The target is a DUF3203 domain-containing protein from Pseudomonas: MSFVIDRNRGICVFSRSEGELQVQLPKIIVMNNNPSGLSEARVGHVIIKITEQEADTLAGAGAVDQRILRHATSPDSPI

The starting design is a helical minibinder of 69 residues: SEKAAIRVFFRFMNAGINAKSPEELERIFEEYLRQLEAVAGKVSREMYLMVRRDIEEDYFSLLSDLENQ

The target's site includes a strand running from Gly19 to Gln24, a helix bearing Lys27, and a loop where Gly44 and His45 sit between Val43 and Val46. All structures and binding effects here are computed, with none tested by experiment. The starting design, our first running best, has no reliably modelled position on the target.

Q: What happens with threonine in place of Phe10, tryptophan in place of Asn14 and serine in place of Asp54?

A: These edits to the binder's first and third helices are predicted to impair binding. Neither design docks convincingly, so contacts cannot explain the loss.

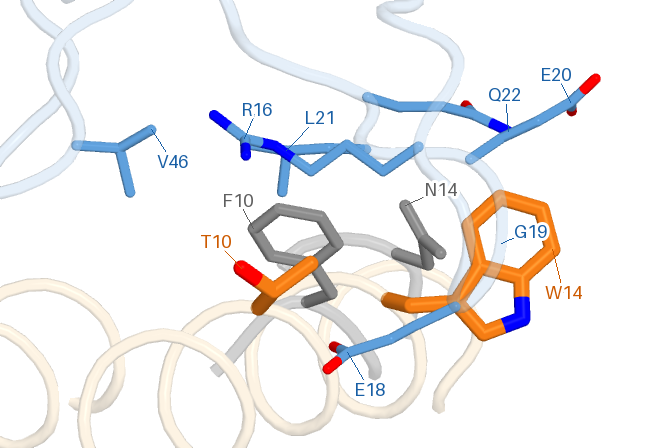
Thr10 and Trp14 near target Glu18 to Gln22, with old side chains gray, new ones orange and target residues blue. Here and below, any dashes link polar atoms that lie close in one sampled model; a bond that most other predictions lack is treated as absent in the text.

Q: What about lysine in place of Phe10, tyrosine in place of Asn14 and isoleucine in place of Met50?

A: Predicted affinity falls, again without a dependable pose to interpret. The starting design remains the running best.

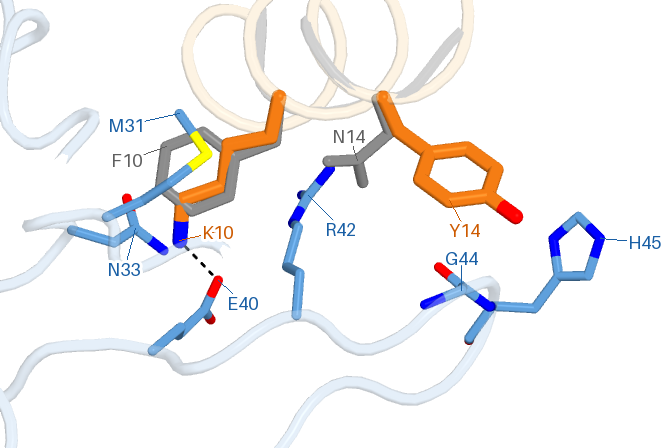
Lys10 and Tyr14 near target Glu40, Arg42 and His45, with the old binder overlaid on the new pose.

Q: How does the first helix fare with threonine in place of Ile6 and isoleucine in place of Phe10?

A: The pair brings a large predicted gain and is carried forward. The binder now has a clear pose, with Thr6 hydrogen-bonding to target His45 and Ile10 resting against target Leu21. A small hydroxyl-bearing residue plausibly suits the histidine, and a compact hydrocarbon the leucine, but neither edit can be credited alone.

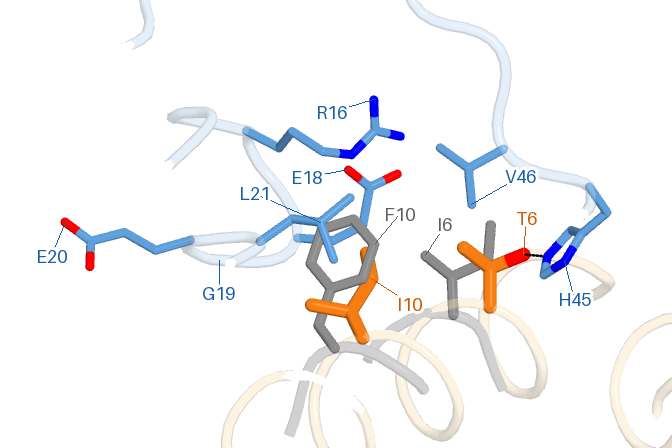
Thr6 and Ile10 with target Glu18, Leu21 and His45.

Q: What does alanine in place of Glu23 do?

A: Predicted binding is essentially unchanged, so Glu23 stays. Neither side chain at this second-helix position keeps a contact with the target.

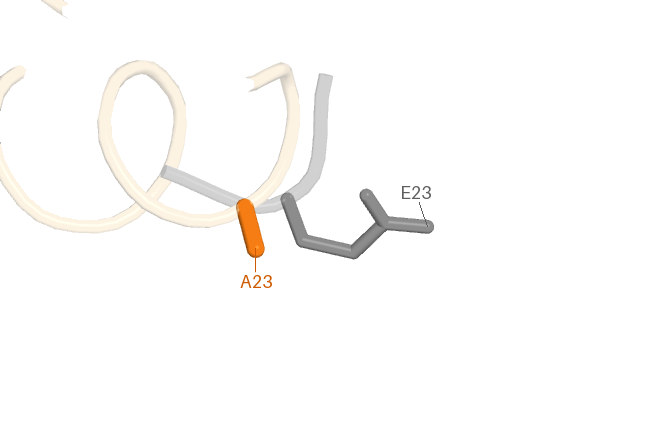
Alanine in place of Glu23, with no target residue close enough to draw.

Q: And valine in place of Ile10, phenylalanine in place of Asn14 and tryptophan in place of Asn18?

A: Predicted affinity falls sharply. In the running best, Ile10 touches target Leu21, Asn14 hydrogen-bonds to the target backbone at Glu20 and Gln22, and Asn18 bonds to target Arg9. The variant has no reliable pose, perhaps because bulky rings cannot reproduce the bonds of those small amides.

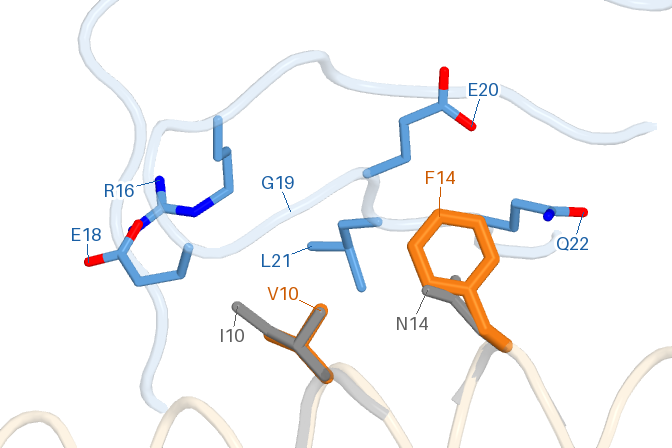
Val10 and Phe14, overlaid on the earlier pose, near target Glu20, Leu21 and Gln22.

Q: What follows from histidine in place of Val51?

A: This single edit is predicted to diminish binding greatly. Val51, on the third helix, lies against target His45, and with histidine the pose becomes uncertain. A larger, more polar ring probably fits that spot poorly.

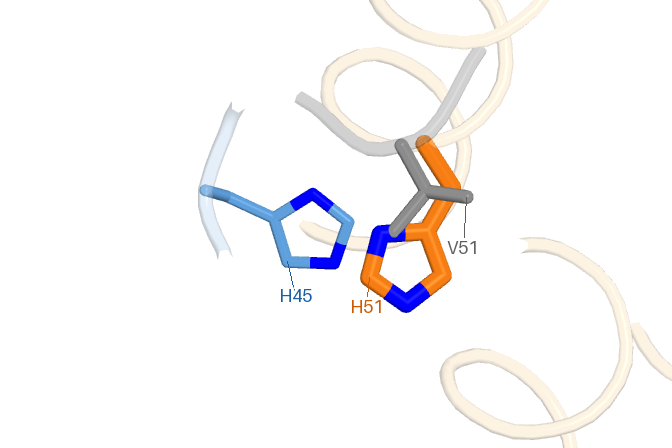
Histidine in place of Val51, beside target His45.

Q: How about threonine in place of Asn14, with arginine in place of both Leu62 and Asp65?

A: Predicted affinity holds about level, and the edits are not kept. Thr14 preserves the backbone bonds to target Glu20 and Gln22 and also leans on Gln22. However, Arg62 puts positive charge near target Lys27, which Leu62 only grazes, and target Gln24 loses its contacts with binder Asp65 and Ile17. Gains and costs may cancel.

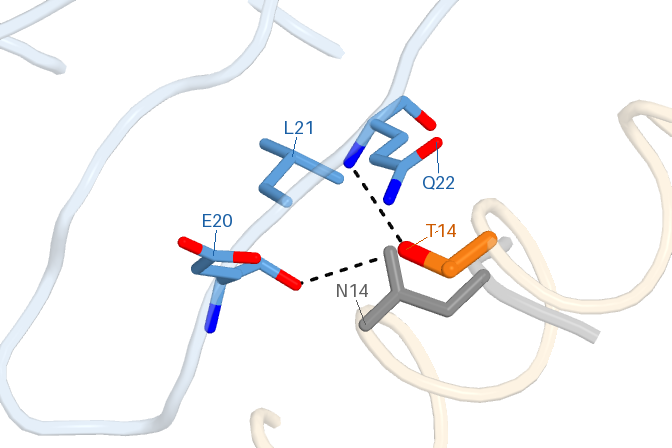
Threonine in place of Asn14, with target Glu20, Leu21 and Gln22.

Q: What comes of tryptophan in place of Phe9, alanine in place of Val51 and lysine in place of Asp54?

A: The result is a large predicted loss, with no clear pose. All three original residues touch target His45: Phe9 also covers target Val43 and Val46, while Asp54 hydrogen-bonds to the histidine's backbone and side chain. Changing them together likely disrupts the fit around this loop.

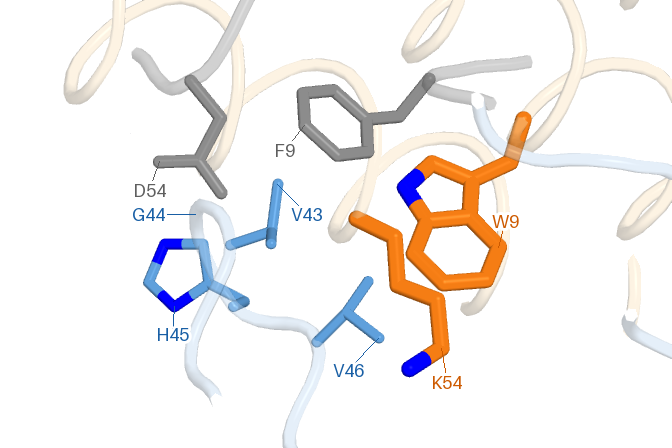
Trp9 and Lys54 with target Val43 to Val46.

Q: What about asparagine in place of Phe9, threonine in place of Met13 and histidine in place of Asn14?

A: They are predicted to impair binding severely, and the docking becomes unreliable. Met13 normally lies against target Leu21 and Val23. Smaller polar residues at 9 and 13 probably cover the target's hydrophobic surface poorly, though His14 may contribute too.

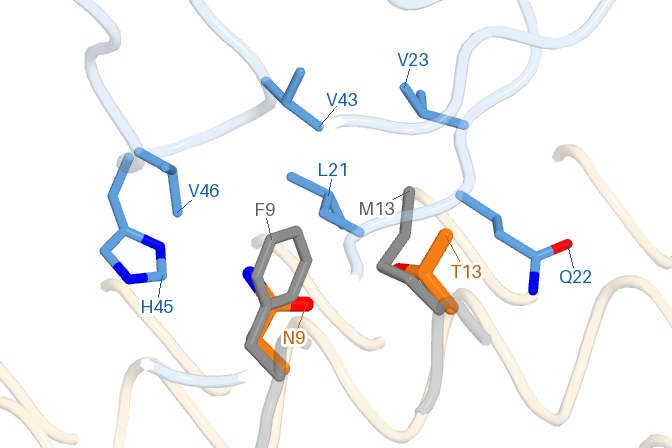
Asn9 and Thr13, overlaid on the earlier pose, near target Leu21, Val23, Val43 and Val46.

Q: What is the effect of methionine in place of Asp58?

A: It is predicted to boost binding and joins the running best. Asp58's salt bridge to target Lys27 gives way to packing against Lys27 and neighbouring target Val43. Further along the third helix, binder Leu62 now packs against that lysine and Asp65 takes over the salt bridge. Methionine seems to add nonpolar contact while the charge finds another partner.

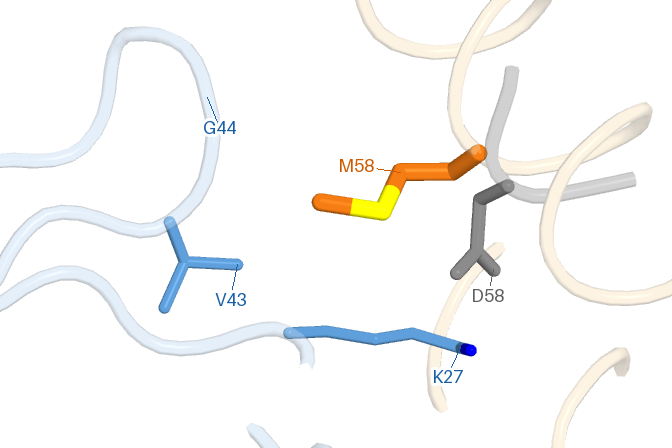
Methionine in place of Asp58, with target Lys27, Val43 and Gly44.

Q: And arginine in place of Asn18?

A: The prediction hardly moves, and Asn18 stays. Its hydrogen bond to target Arg9 appears dispensable, since the replacement merely brushes target Gln22.

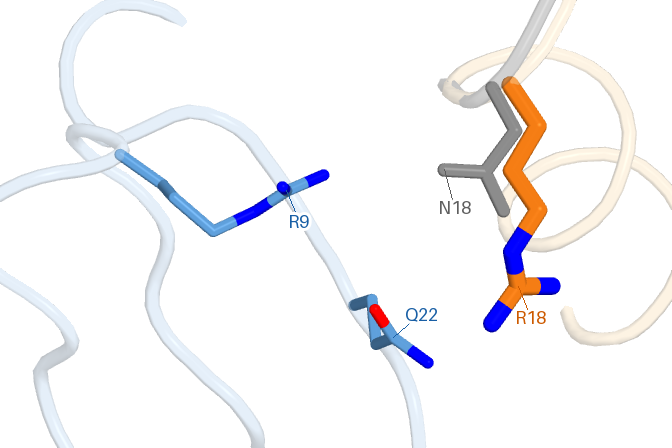
Arginine in place of Asn18, with target Arg9 and Gln22.

Q: How does aspartate in place of Thr6 fare?

A: Predicted affinity falls steeply. The hydrogen bond to target His45 survives, but packing against target Glu18 disappears, as does binder Leu62's contact with target Lys27. Repulsion between the aspartate and Glu18 is a likely cause.

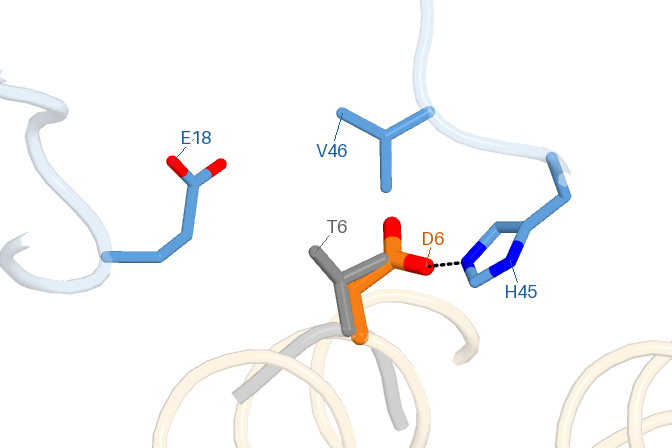
Aspartate in place of Thr6, with target Glu18, His45 and Val46.

Q: What happens with leucine in place of Asp54 and methionine in place of Leu62?

A: This round gives a large predicted loss and an uncertain pose. Leucine's side chain cannot make Asp54's hydrogen bonds to target His45, which may explain it, although altering Leu62's contact with target Lys27 could also matter.

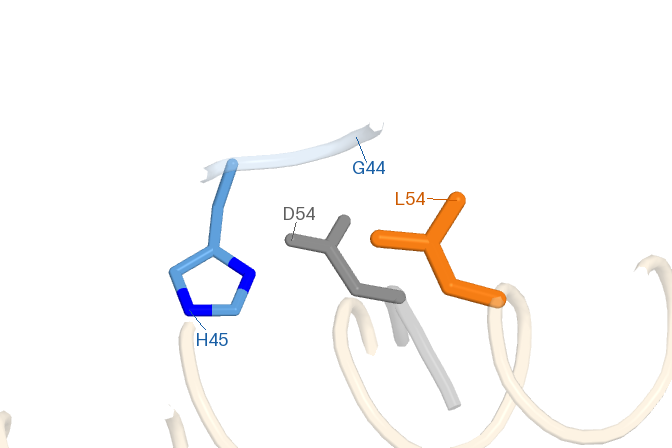
Leucine in place of Asp54, with target Gly44 and His45.

Q: What does glutamate in place of Met58 do?

A: It is predicted to diminish binding. Glutamate packs against target Lys27 and forms a salt bridge with it, but loses target Val43, while binder Leu62 slips off the lysine. The charge pair apparently does not repay the lost packing.

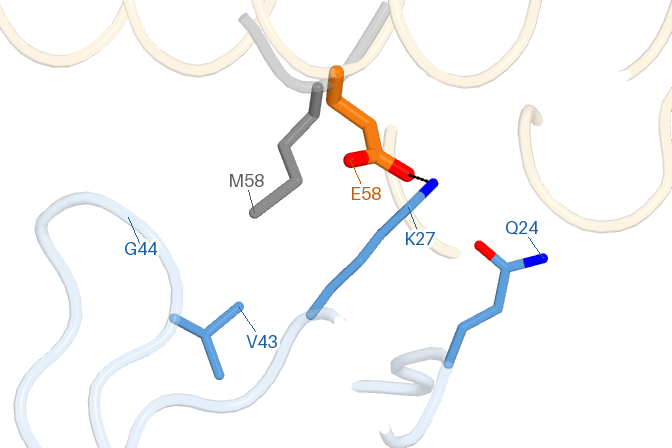
Glutamate in place of Met58, with target Gln24, Lys27 and Val43.

Q: And leucine in place of Met58?

A: The predicted loss is large. Leucine touches target Lys27 but not Val43, suggesting that methionine's longer, unbranched shape matters more than hydrophobicity alone. Binder Met13 actually gains contact with target Gln22 and Val43, so the contacts do not explain the size of the drop.

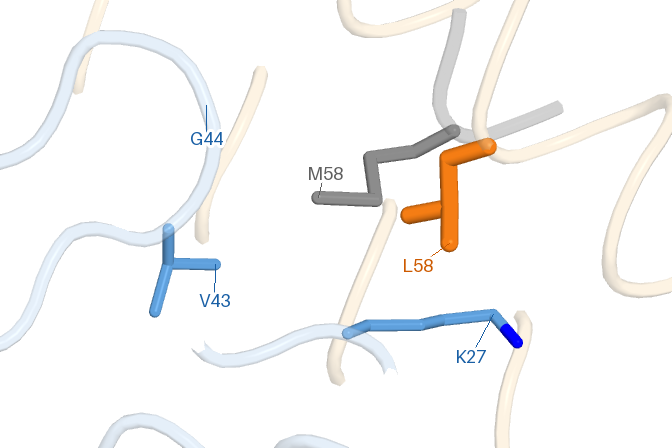
Leucine in place of Met58, with target Lys27, Val43 and Gly44.

Q: What comes of leucine in place of Ile17, tyrosine in place of Leu62 and arginine in place of Ser64?

A: Predicted affinity rises, and all three are kept. Leu17 retains target Ile11 and Gln24 but gives up Gln22 and Val23. Tyr62 packs against target Lys27 as leucine does, and position 64 still has no lasting contact. Binder Met13 loses target Val23, and binder Met58 loses Lys27. Tyrosine's broad ring may suit the lysine, but the contacts do not clearly explain the gain.

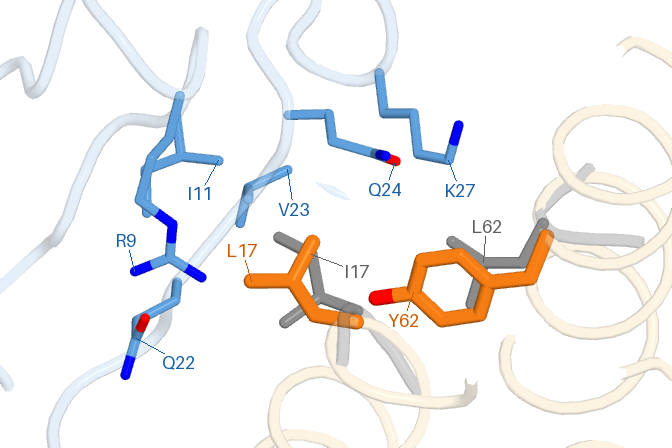
Leu17 and Tyr62 with target Ile11, Gln24 and Lys27.

Q: How about glutamine in place of each of Asn14, Leu17 and Asp54?

A: The trio is predicted to impair binding greatly, leaving no trustworthy pose. Glutamine may be too long for the bonds that Asn14 and Asp54 make to the target backbone, and too polar for Leu17's place against target Ile11.

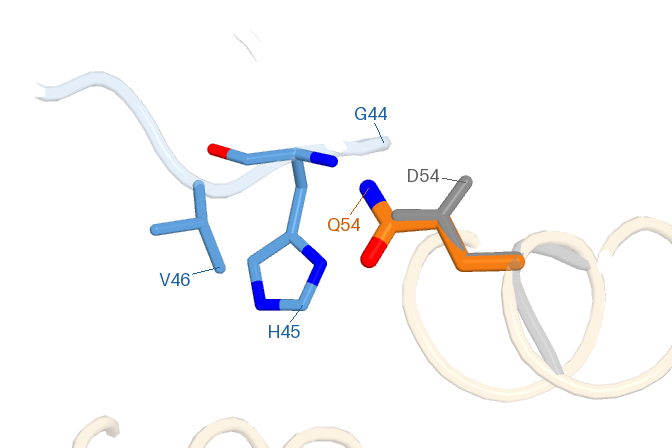
Glutamine in place of Asp54, overlaid on the earlier pose, near target Gly44, His45 and Val46.

Q: What is the effect of glutamate in place of Phe60?

A: Predicted binding stays much the same, and Phe60 remains. Neither residue at this third-helix position engages the target steadily.

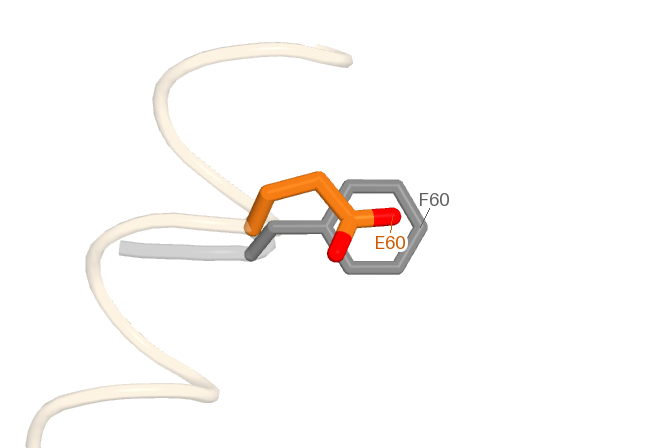
Glutamate in place of Phe60, with no target residue close enough to draw.

The best design overall carries Thr6, Ile10, Leu17, Met58, Tyr62 and Arg64, with a confidently modelled interface and a large predicted gain over the start: SEKAATRVFIRFMNAGLNAKSPEELERIFEEYLRQLEAVAGKVSREMYLMVRRDIEEMYFSYLRDLENQ

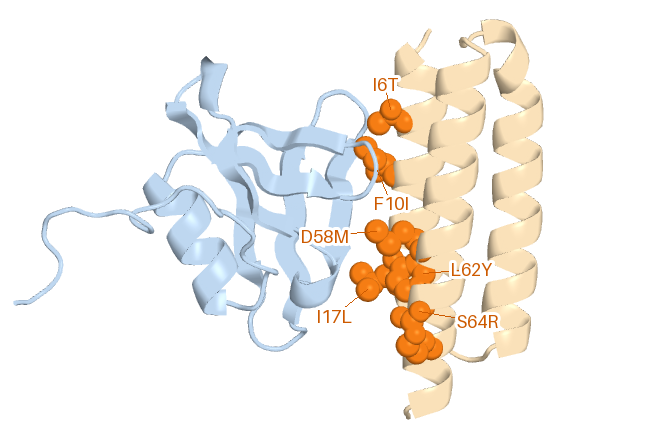
The final complex, with the target pale blue, the binder pale orange and changed side chains as orange spheres.

The predictions favor a binder whose first and third helices surround target His45. Thr6 and Asp54 supply short hydrogen-bonding side chains, while Phe9, Met50 and Val51 provide nonpolar packing. Along the target's strands, they favor hydrophobic residues at binder positions 10, 13 and 17, plus a small polar residue at 14 to meet the backbone. Binder Lys3 adds contacts with target Ser17 and Glu18.

Around target Lys27, the favored arrangement combines the binder's Ser61 hydrogen bond, Tyr62 packing and Asp65 salt bridge. Methionine is the best residue tried at 58, although its contact with that lysine does not persist. The predictions argue against aspartate at 6, histidine at 51, and leucine or acidic residues at 58. Aromatic residues at 14 and replacements for Phe9 or Asp54 also look risky, though that evidence comes only from combined edits.